Student: The target is a TfoX N-terminal domain-containing protein from Hyphomicrobiales.

Target sequence: MMGPFDAKVLRGRIEAVLGPEAHALEIAFRPMFGGITGYAFGRNFVSLSDVGLALKLGADDRAALLALGGRPLQYDPGGPVSKSSVVVPDDVLGDDARLGEWLRRSIAFCRAAPATPRRPRARPAKQPPRREP

Starting minibinder: MESERERRLRRLRARFIQELQDDGTEEEAQRAIRVYQAIIARFGGDAEKAKALVDDMMREGFSPEALERYRRYVEAA

Structure prediction before any mutation:
Amino acid sequence: MMGPFDAKVLRGRIEAVLGPEAHALEIAFRPMFGGITGYAFGRNFVSLSDVGLALKLGADDRAALLALGGRPLQYDPGGPVSKSSVVVPDDVLGDDARLGEWLRRSIAFCRAAPATPRRPRARPAKQPPRREP
Amino acid sequence: MESERERRLRRLRARFIQELQDDGTEEEAQRAIRVYQAIIARFGGDAEKAKALVDDMMREGFSPEALERYRRYVEAA
Repeated sequence: MMGPFDAKVLRGRIEAVLGPEAHALEIAFRPMFGGITGYAFGRNFVSLSDVGLALKLGADDRAALLALGGRPLQYDPGGPVSKSSVVVPDDVLGDDARLGEWLRRSIAFCRAAPATPRRPRARPAKQPPRREP
Repeated sequence: MESERERRLRRLRARFIQELQDDGTEEEAQRAIRVYQAIIARFGGDAEKAKALVDDMMREGFSPEALERYRRYVEAA
């Protein structure tokens, strides 16, 4: 299956694969500019969009999914590539057992990792915007 | 056909979403989305200004203090 994908179809796939476990894992979905973001334990674990189903993963799991044909999440071909989120390859996406395994790896990573706001990189010129429009 | 302004705003949105993908909490992400939407609503007619503001906000991170400064700036403009 090649993109573009449909975020609502992808959400339904996740709900079907996890079933009642989704409630026990406190999973919530929120709209995100024509896509859907899934949260587990208050952390973004999955992004659903026209580029596919992308899972936030720890370093070892990220490397493993990439080796299976996953792709780093990238919304704009000229833009940044995610350092943590990987778009699930089609053969995993189409296999209930495999998709469920990867969903749980992502959720476990989010459950274990501290929830920390991003901090700016060290830049000497940082300052508040001026009031002049 | 998509204008140059529309293309620049679409690319900016993609970069903003990418940064939220790396955000740690739902609350912080939702707050950042609201400030982003306010910036686009107020300044989206000038894609370069909108980009400069969003880029500065992303560079500072999505701390409550930074987001509040950008929220106030948009409301005062």

Tutor: Every structure and change in binding discussed here is a computed prediction, with no laboratory measurement behind it.

Student: The first design is E19Y/Q21Y/G61M. The binder's E19 forms a salt bridge with target R118, Q21 hydrogen-bonds to target N44 and S47, and G61 grazes target R118 and P120. What happens?

Tutor: Predicted binding is greatly reduced. Y19 and M61 find no lasting contact, while Y21 presses against target M32, G35, S47 and Y75. The binder shifts, and its L20 leaves target M32. The bulky ring at 21 may force that move, though the lost salt bridge could also matter.

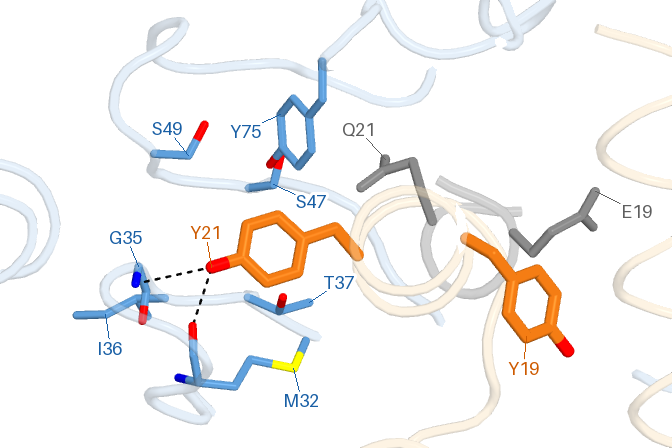
Q21Y and E19Y are shown with target M32, G35, S47 and Y75, with old side chains in gray, new ones in orange and the target in blue. Only one of the repeated predictions is pictured each time, with dashes for its possible hydrogen bonds; the text goes by what most predictions agree on, which may be fewer bonds.

Student: What about Q18N/T25A? Q18 lies against target Y75 and P80 and hydrogen-bonds to the backbone of target L73. T25 rests on target A115.

Tutor: It comes out behind in the prediction. N18 keeps only P80, and A25 just brushes target Y39 and G42. Asparagine is one carbon shorter than glutamine and probably lacks the reach, but T25A may share the cost.

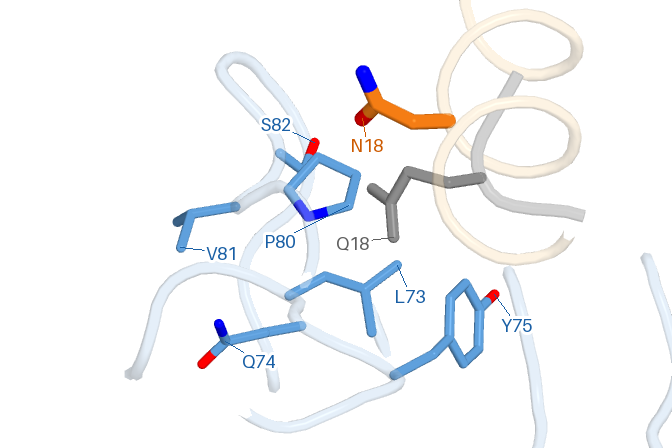
Q18N is shown with target L73, Y75 and P80.

Student: And R13Q/G24A/E60D? R13 sits on target F33, G24 lightly touches the target around G42 and A115, and E60 grazes target P120.

Tutor: This is expected to be a much stronger binder, and it becomes the parent sequence. Q13 stays on F33, A24 has no stable contact, and D60 hydrogen-bonds to the backbone of target K126. The binder's E19 switches its salt bridge to target R119. The new hydrogen bond may help, as might alanine restricting a flexible loop, but no edit can be singled out.

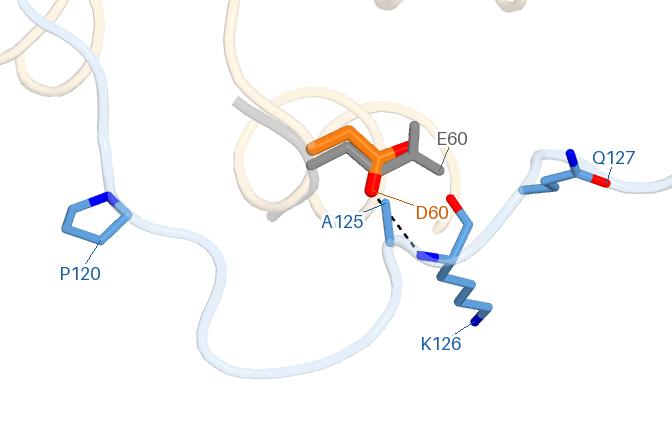
E60D is shown with target P120 and K126.

Student: How does I17Y/Q18S/R69N fare? I17 nestles among target M32, F33 and Y75. Q18 lies on target Y75 and P80, now bonding to the P80 backbone, and R69 touches target P128.

Tutor: It falls far behind, and the prediction gives no reliable placement of the binder, so there are no new contacts to read. Tyrosine may be too large for the space at 17, and serine too small to cover Y75.

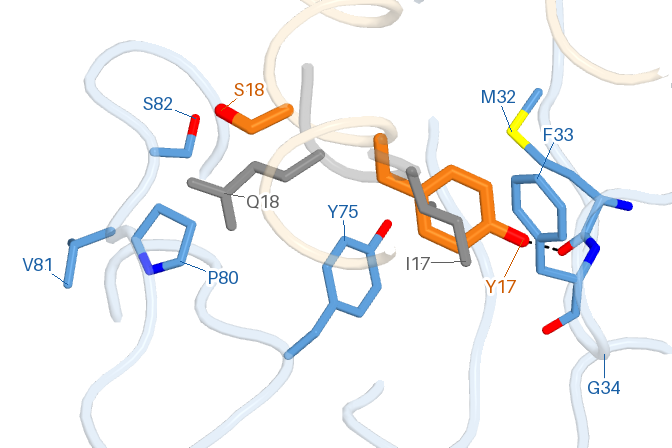
I17Y and Q18S are shown with target M32, F33, Y75 and P80.

Student: What does Y36L do alone? Y36, on the binder's second helix, leans on target F33.

Tutor: Predicted binding is sharply reduced. L36 still touches F33, but on the first helix F16 loses target F33, I17 loses target Y75 and L20 loses target M32. The tyrosine ring seems to support the whole hydrophobic cluster in a way leucine cannot.

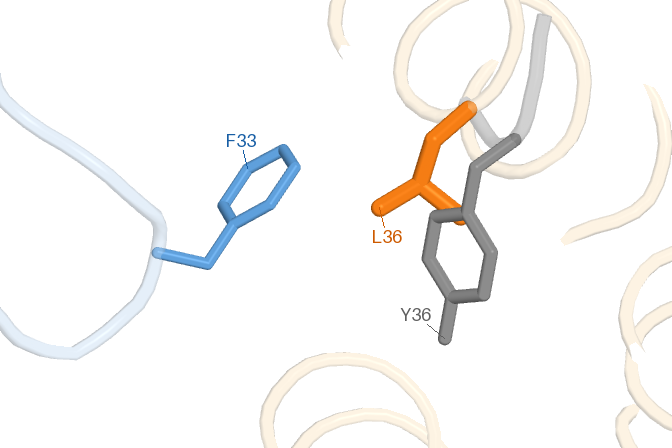
Y36L is shown with target F33.

Student: Take A14E/Q18N/E19L. A14 is in faint contact with target Y75 and D76, Q18 covers target Y75 and P80, and E19 pairs with target R119.

Tutor: A weaker binder is expected. E14 reaches Y75 and P80 but brings a negative charge close to D76. N18 only skims the target, and L19 has no lasting partner. Repulsion, thinner packing and the missing salt bridge could each contribute.

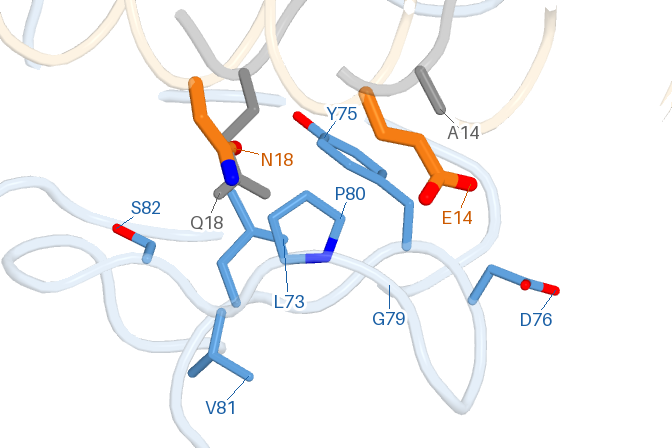
Q18N and A14E are shown with target Y75, D76 and P80.

Student: What about Q21L/R69I/A76W? Q21 now hydrogen-bonds to target T37, S47 and Y75. R69 touches target P128, and the binder's A76 has no regular contact.

Tutor: The design comes out far behind in the prediction. L21 gives up the side-chain hydrogen bonds and sits against target M32, N44 and Y75. I69 keeps P128, and W76 gains target R131. Those lost bonds are one suspect, and two new hydrophobic residues on the fourth helix are another; this design cannot separate them.

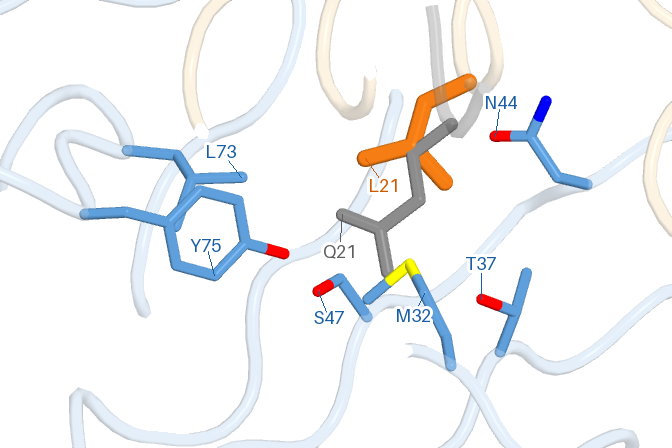
Q21L is shown with target M32, T37, S47 and Y75.

Student: And A77K? The binder's terminal alanine makes no consistent contact with the target.

Tutor: Predicted binding is essentially unchanged, so the parent sequence stays. K77 only brushes target R131 and P133, probably too peripheral a contact to matter.

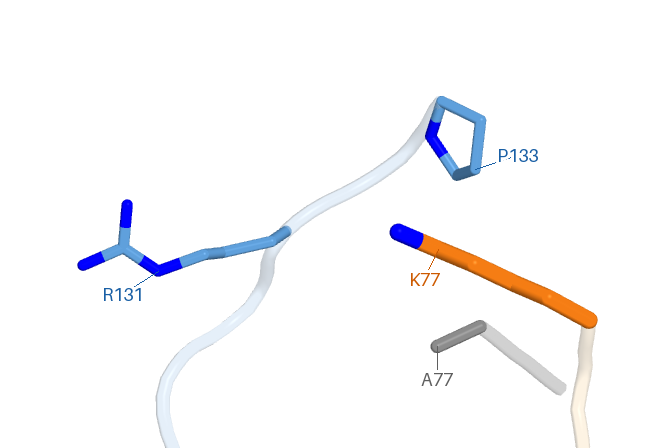
A77K is shown with target R131 and P133, with the old binder laid onto the new pose.

Student: How about I17Q/I33V? Both isoleucines press on target M32 and F33, and I17 also meets target Y75.

Tutor: This is expected to be a much weaker binder. Q17 and V33 keep the same partners, so the contacts alone do not explain it. My inference is that a polar amide fits this greasy patch poorly, or that the smaller valine fills it less well.

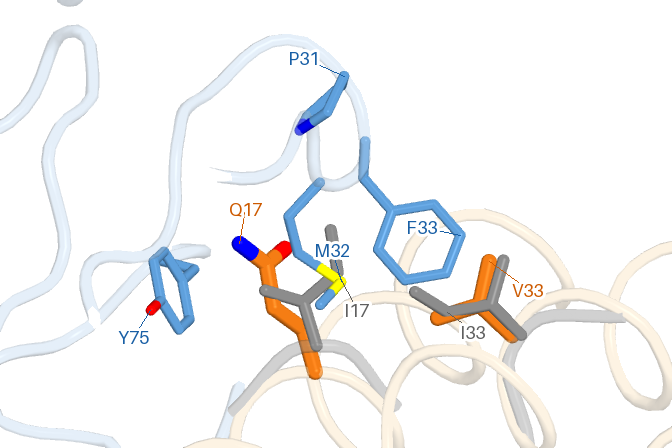
I17Q and I33V are shown with target M32, F33 and Y75.

Student: What happens with L20Y/A24R/E26L? L20 rests on target M32, and A24 has no steady partner. E26 forms a salt bridge with target R30, lies against target Y39 and makes a backbone hydrogen bond with target G42.

Tutor: Predicted binding drops steeply, and no trustworthy arrangement of the complex emerges. Leucine cannot form the salt bridge, tyrosine may crowd M32, and R24 adds positive charge near target arginines. Any of these could be responsible.

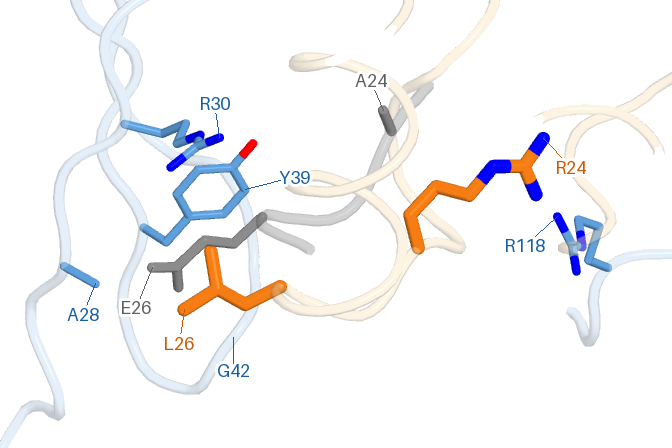
E26L and A24R are shown with target R30, Y39, G42 and R118.

Student: What about Q21L by itself, given that Q21 hydrogen-bonds to target T37, S47 and Y75?

Tutor: It comes out about level in the prediction and is not kept. L21 fits against target N44, S47 and Y75, with backbone hydrogen bonds to target N44 and K56. Packing apparently makes up for the lost polar bonds. The earlier loss with Q21L/R69I/A76W therefore probably involves the fourth-helix edits.

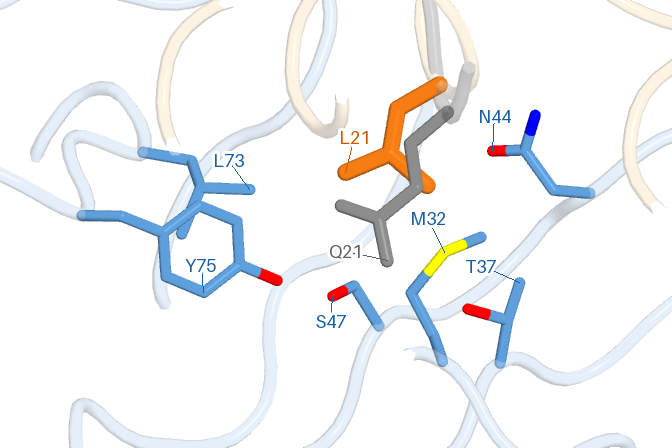
Q21L is shown with target T37, N44, S47 and Y75.

Student: And Q18K/Q37F? Q18 lies on target Y75 and P80 and bonds to the P80 backbone, while Q37 hardly reaches target F33.

Tutor: Predicted binding is much reduced. F37 does settle on F33, but K18 retains only P80, and the binder's E19 loses its salt bridge to target R119. A charged residue may suit the surface around Y75 poorly, although F37 could also disturb the cluster around F33.

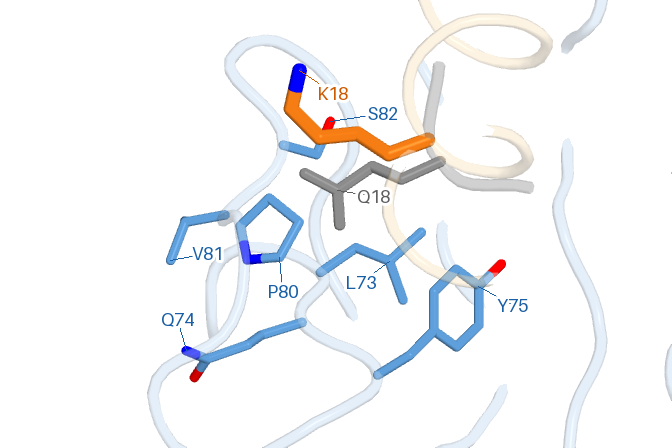
Q18K is shown with target Y75 and P80.

Student: What does Q18I do, replacing that same glutamine on target Y75 and P80?

Tutor: It comes out ahead in the prediction and becomes the parent sequence. I18 sits against target L73, Y75 and S82. One helical turn along, the binder's D22 gains hydrogen bonds to target S84 and the backbone of target K83. A branched hydrophobic side chain seems to suit the leucine and tyrosine surface, and may seat the helix so that D22 engages the loop.

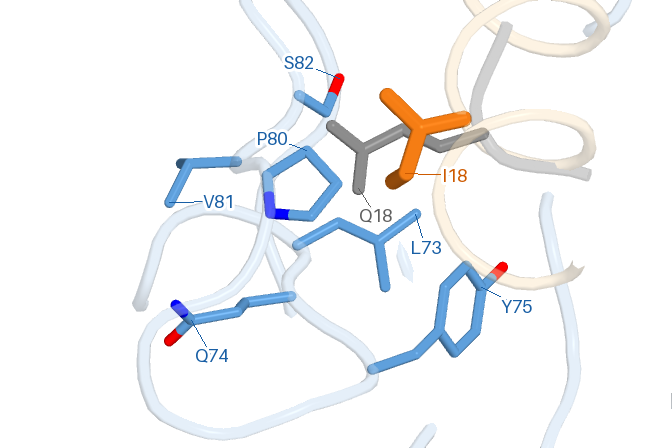
Q18I is shown with target L73, Y75 and S82.

Student: How does R15A/Q21L fare? R15 touches target P80, and Q21 still hydrogen-bonds to target T37, S47 and Y75.

Tutor: Predicted binding is improved, and both edits join the parent sequence. A15 keeps P80, and L21 lies against target N44 and S47. The binder's A14 gains target Y75, and its Q30 gains target R30. Q21L was neutral earlier, which might point to R15A, but leucine could behave differently beside I18, so the credit stays open.

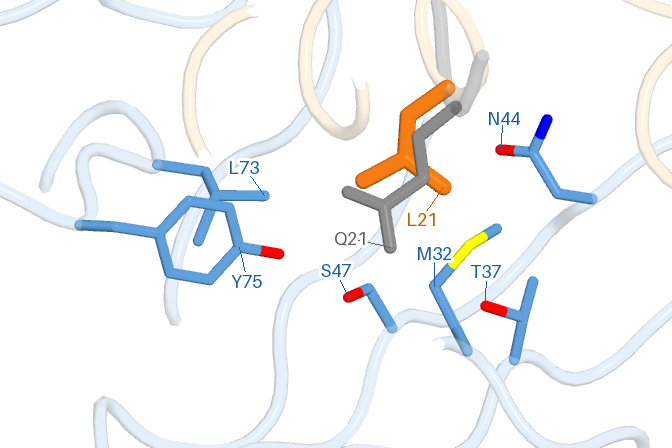
Q21L is shown with target T37, N44, S47 and Y75.

Student: What about A14W? A14 now rests on target Y75.

Tutor: Predicted binding is about the same, so alanine stays. W14 touches target Y75 and D76, and the salt bridge to D76 passes from the binder's R10 to its R11. There seems to be room for a large ring here, with little to gain from it.

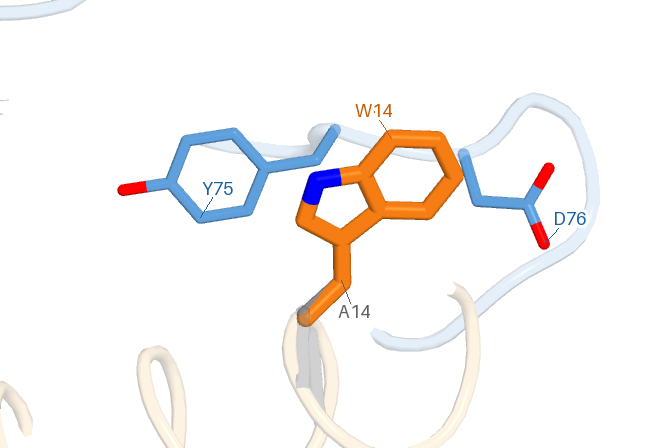
A14W is shown with target Y75 and D76.

Student: And I18L/I33L? I18 contacts target L73, Y75 and S82, and I33 contacts target M32 and F33.

Tutor: This is expected to be a weaker binder. L18 adds target P80 and V81, and L33 keeps its partners. However, the binder's D22 loses target S82, and its L21 loses the backbone bond to target N44. Leucine branches farther from the backbone than isoleucine, which may unsettle the fit at either position.

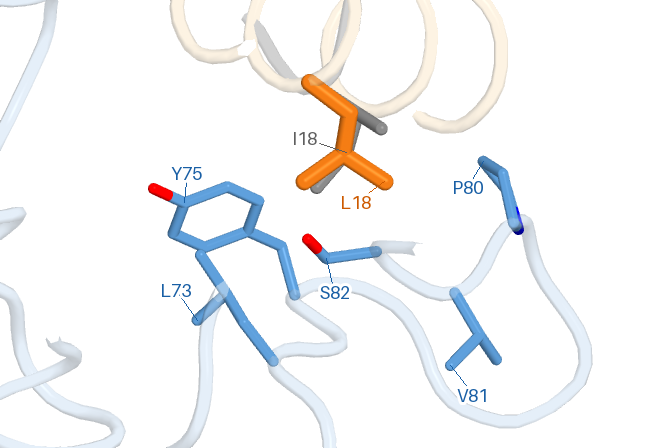
I18L is shown with target L73, Y75, P80, V81 and S82.

Student: Which design is best overall?

Tutor: The one carrying R13Q/R15A/Q18I/Q21L/G24A/E60D. It comes out far ahead of the starting sequence, with a confidently predicted interface.

Final sequence: MESERERRLRRLQAAFIIELLDDATEEEAQRAIRVYQAIIARFGGDAEKAKALVDDMMRDGFSPEALERYRRYVEAA

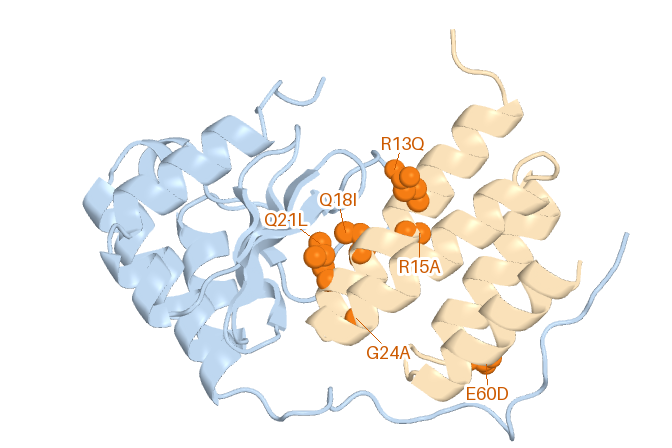
The whole final complex is shown with the target in pale blue, the binder in pale orange and the side chains that differ from the start as orange spheres.

Student: So what does this target want from a binder?

Tutor: The predictions favor a closely fitted hydrophobic cluster around target M32, F33 and Y75, made of the binder's F16, I17, L20, I33 and Y36. Single edits give the clearest guidance: tyrosine over leucine at 36, and isoleucine over glutamine at 18, against target L73 and Y75. Position 21 accepts glutamine or leucine, and 14 accepts alanine or tryptophan.

Around that core, the best design places the binder's E26 with target R30, D22 with target S82 to S84, R10 with target D76, and D23 with target R119. Its D60 and fourth helix meet the target's C-terminal tail.

The predictions disfavor designs with tyrosine at 17, 20 or 21, glutamine at 17, short polar or charged residues at 18, valine or leucine at 33, an acid facing target D76, or no acid facing target R30. Those warnings all come from combined edits, so each is tentative.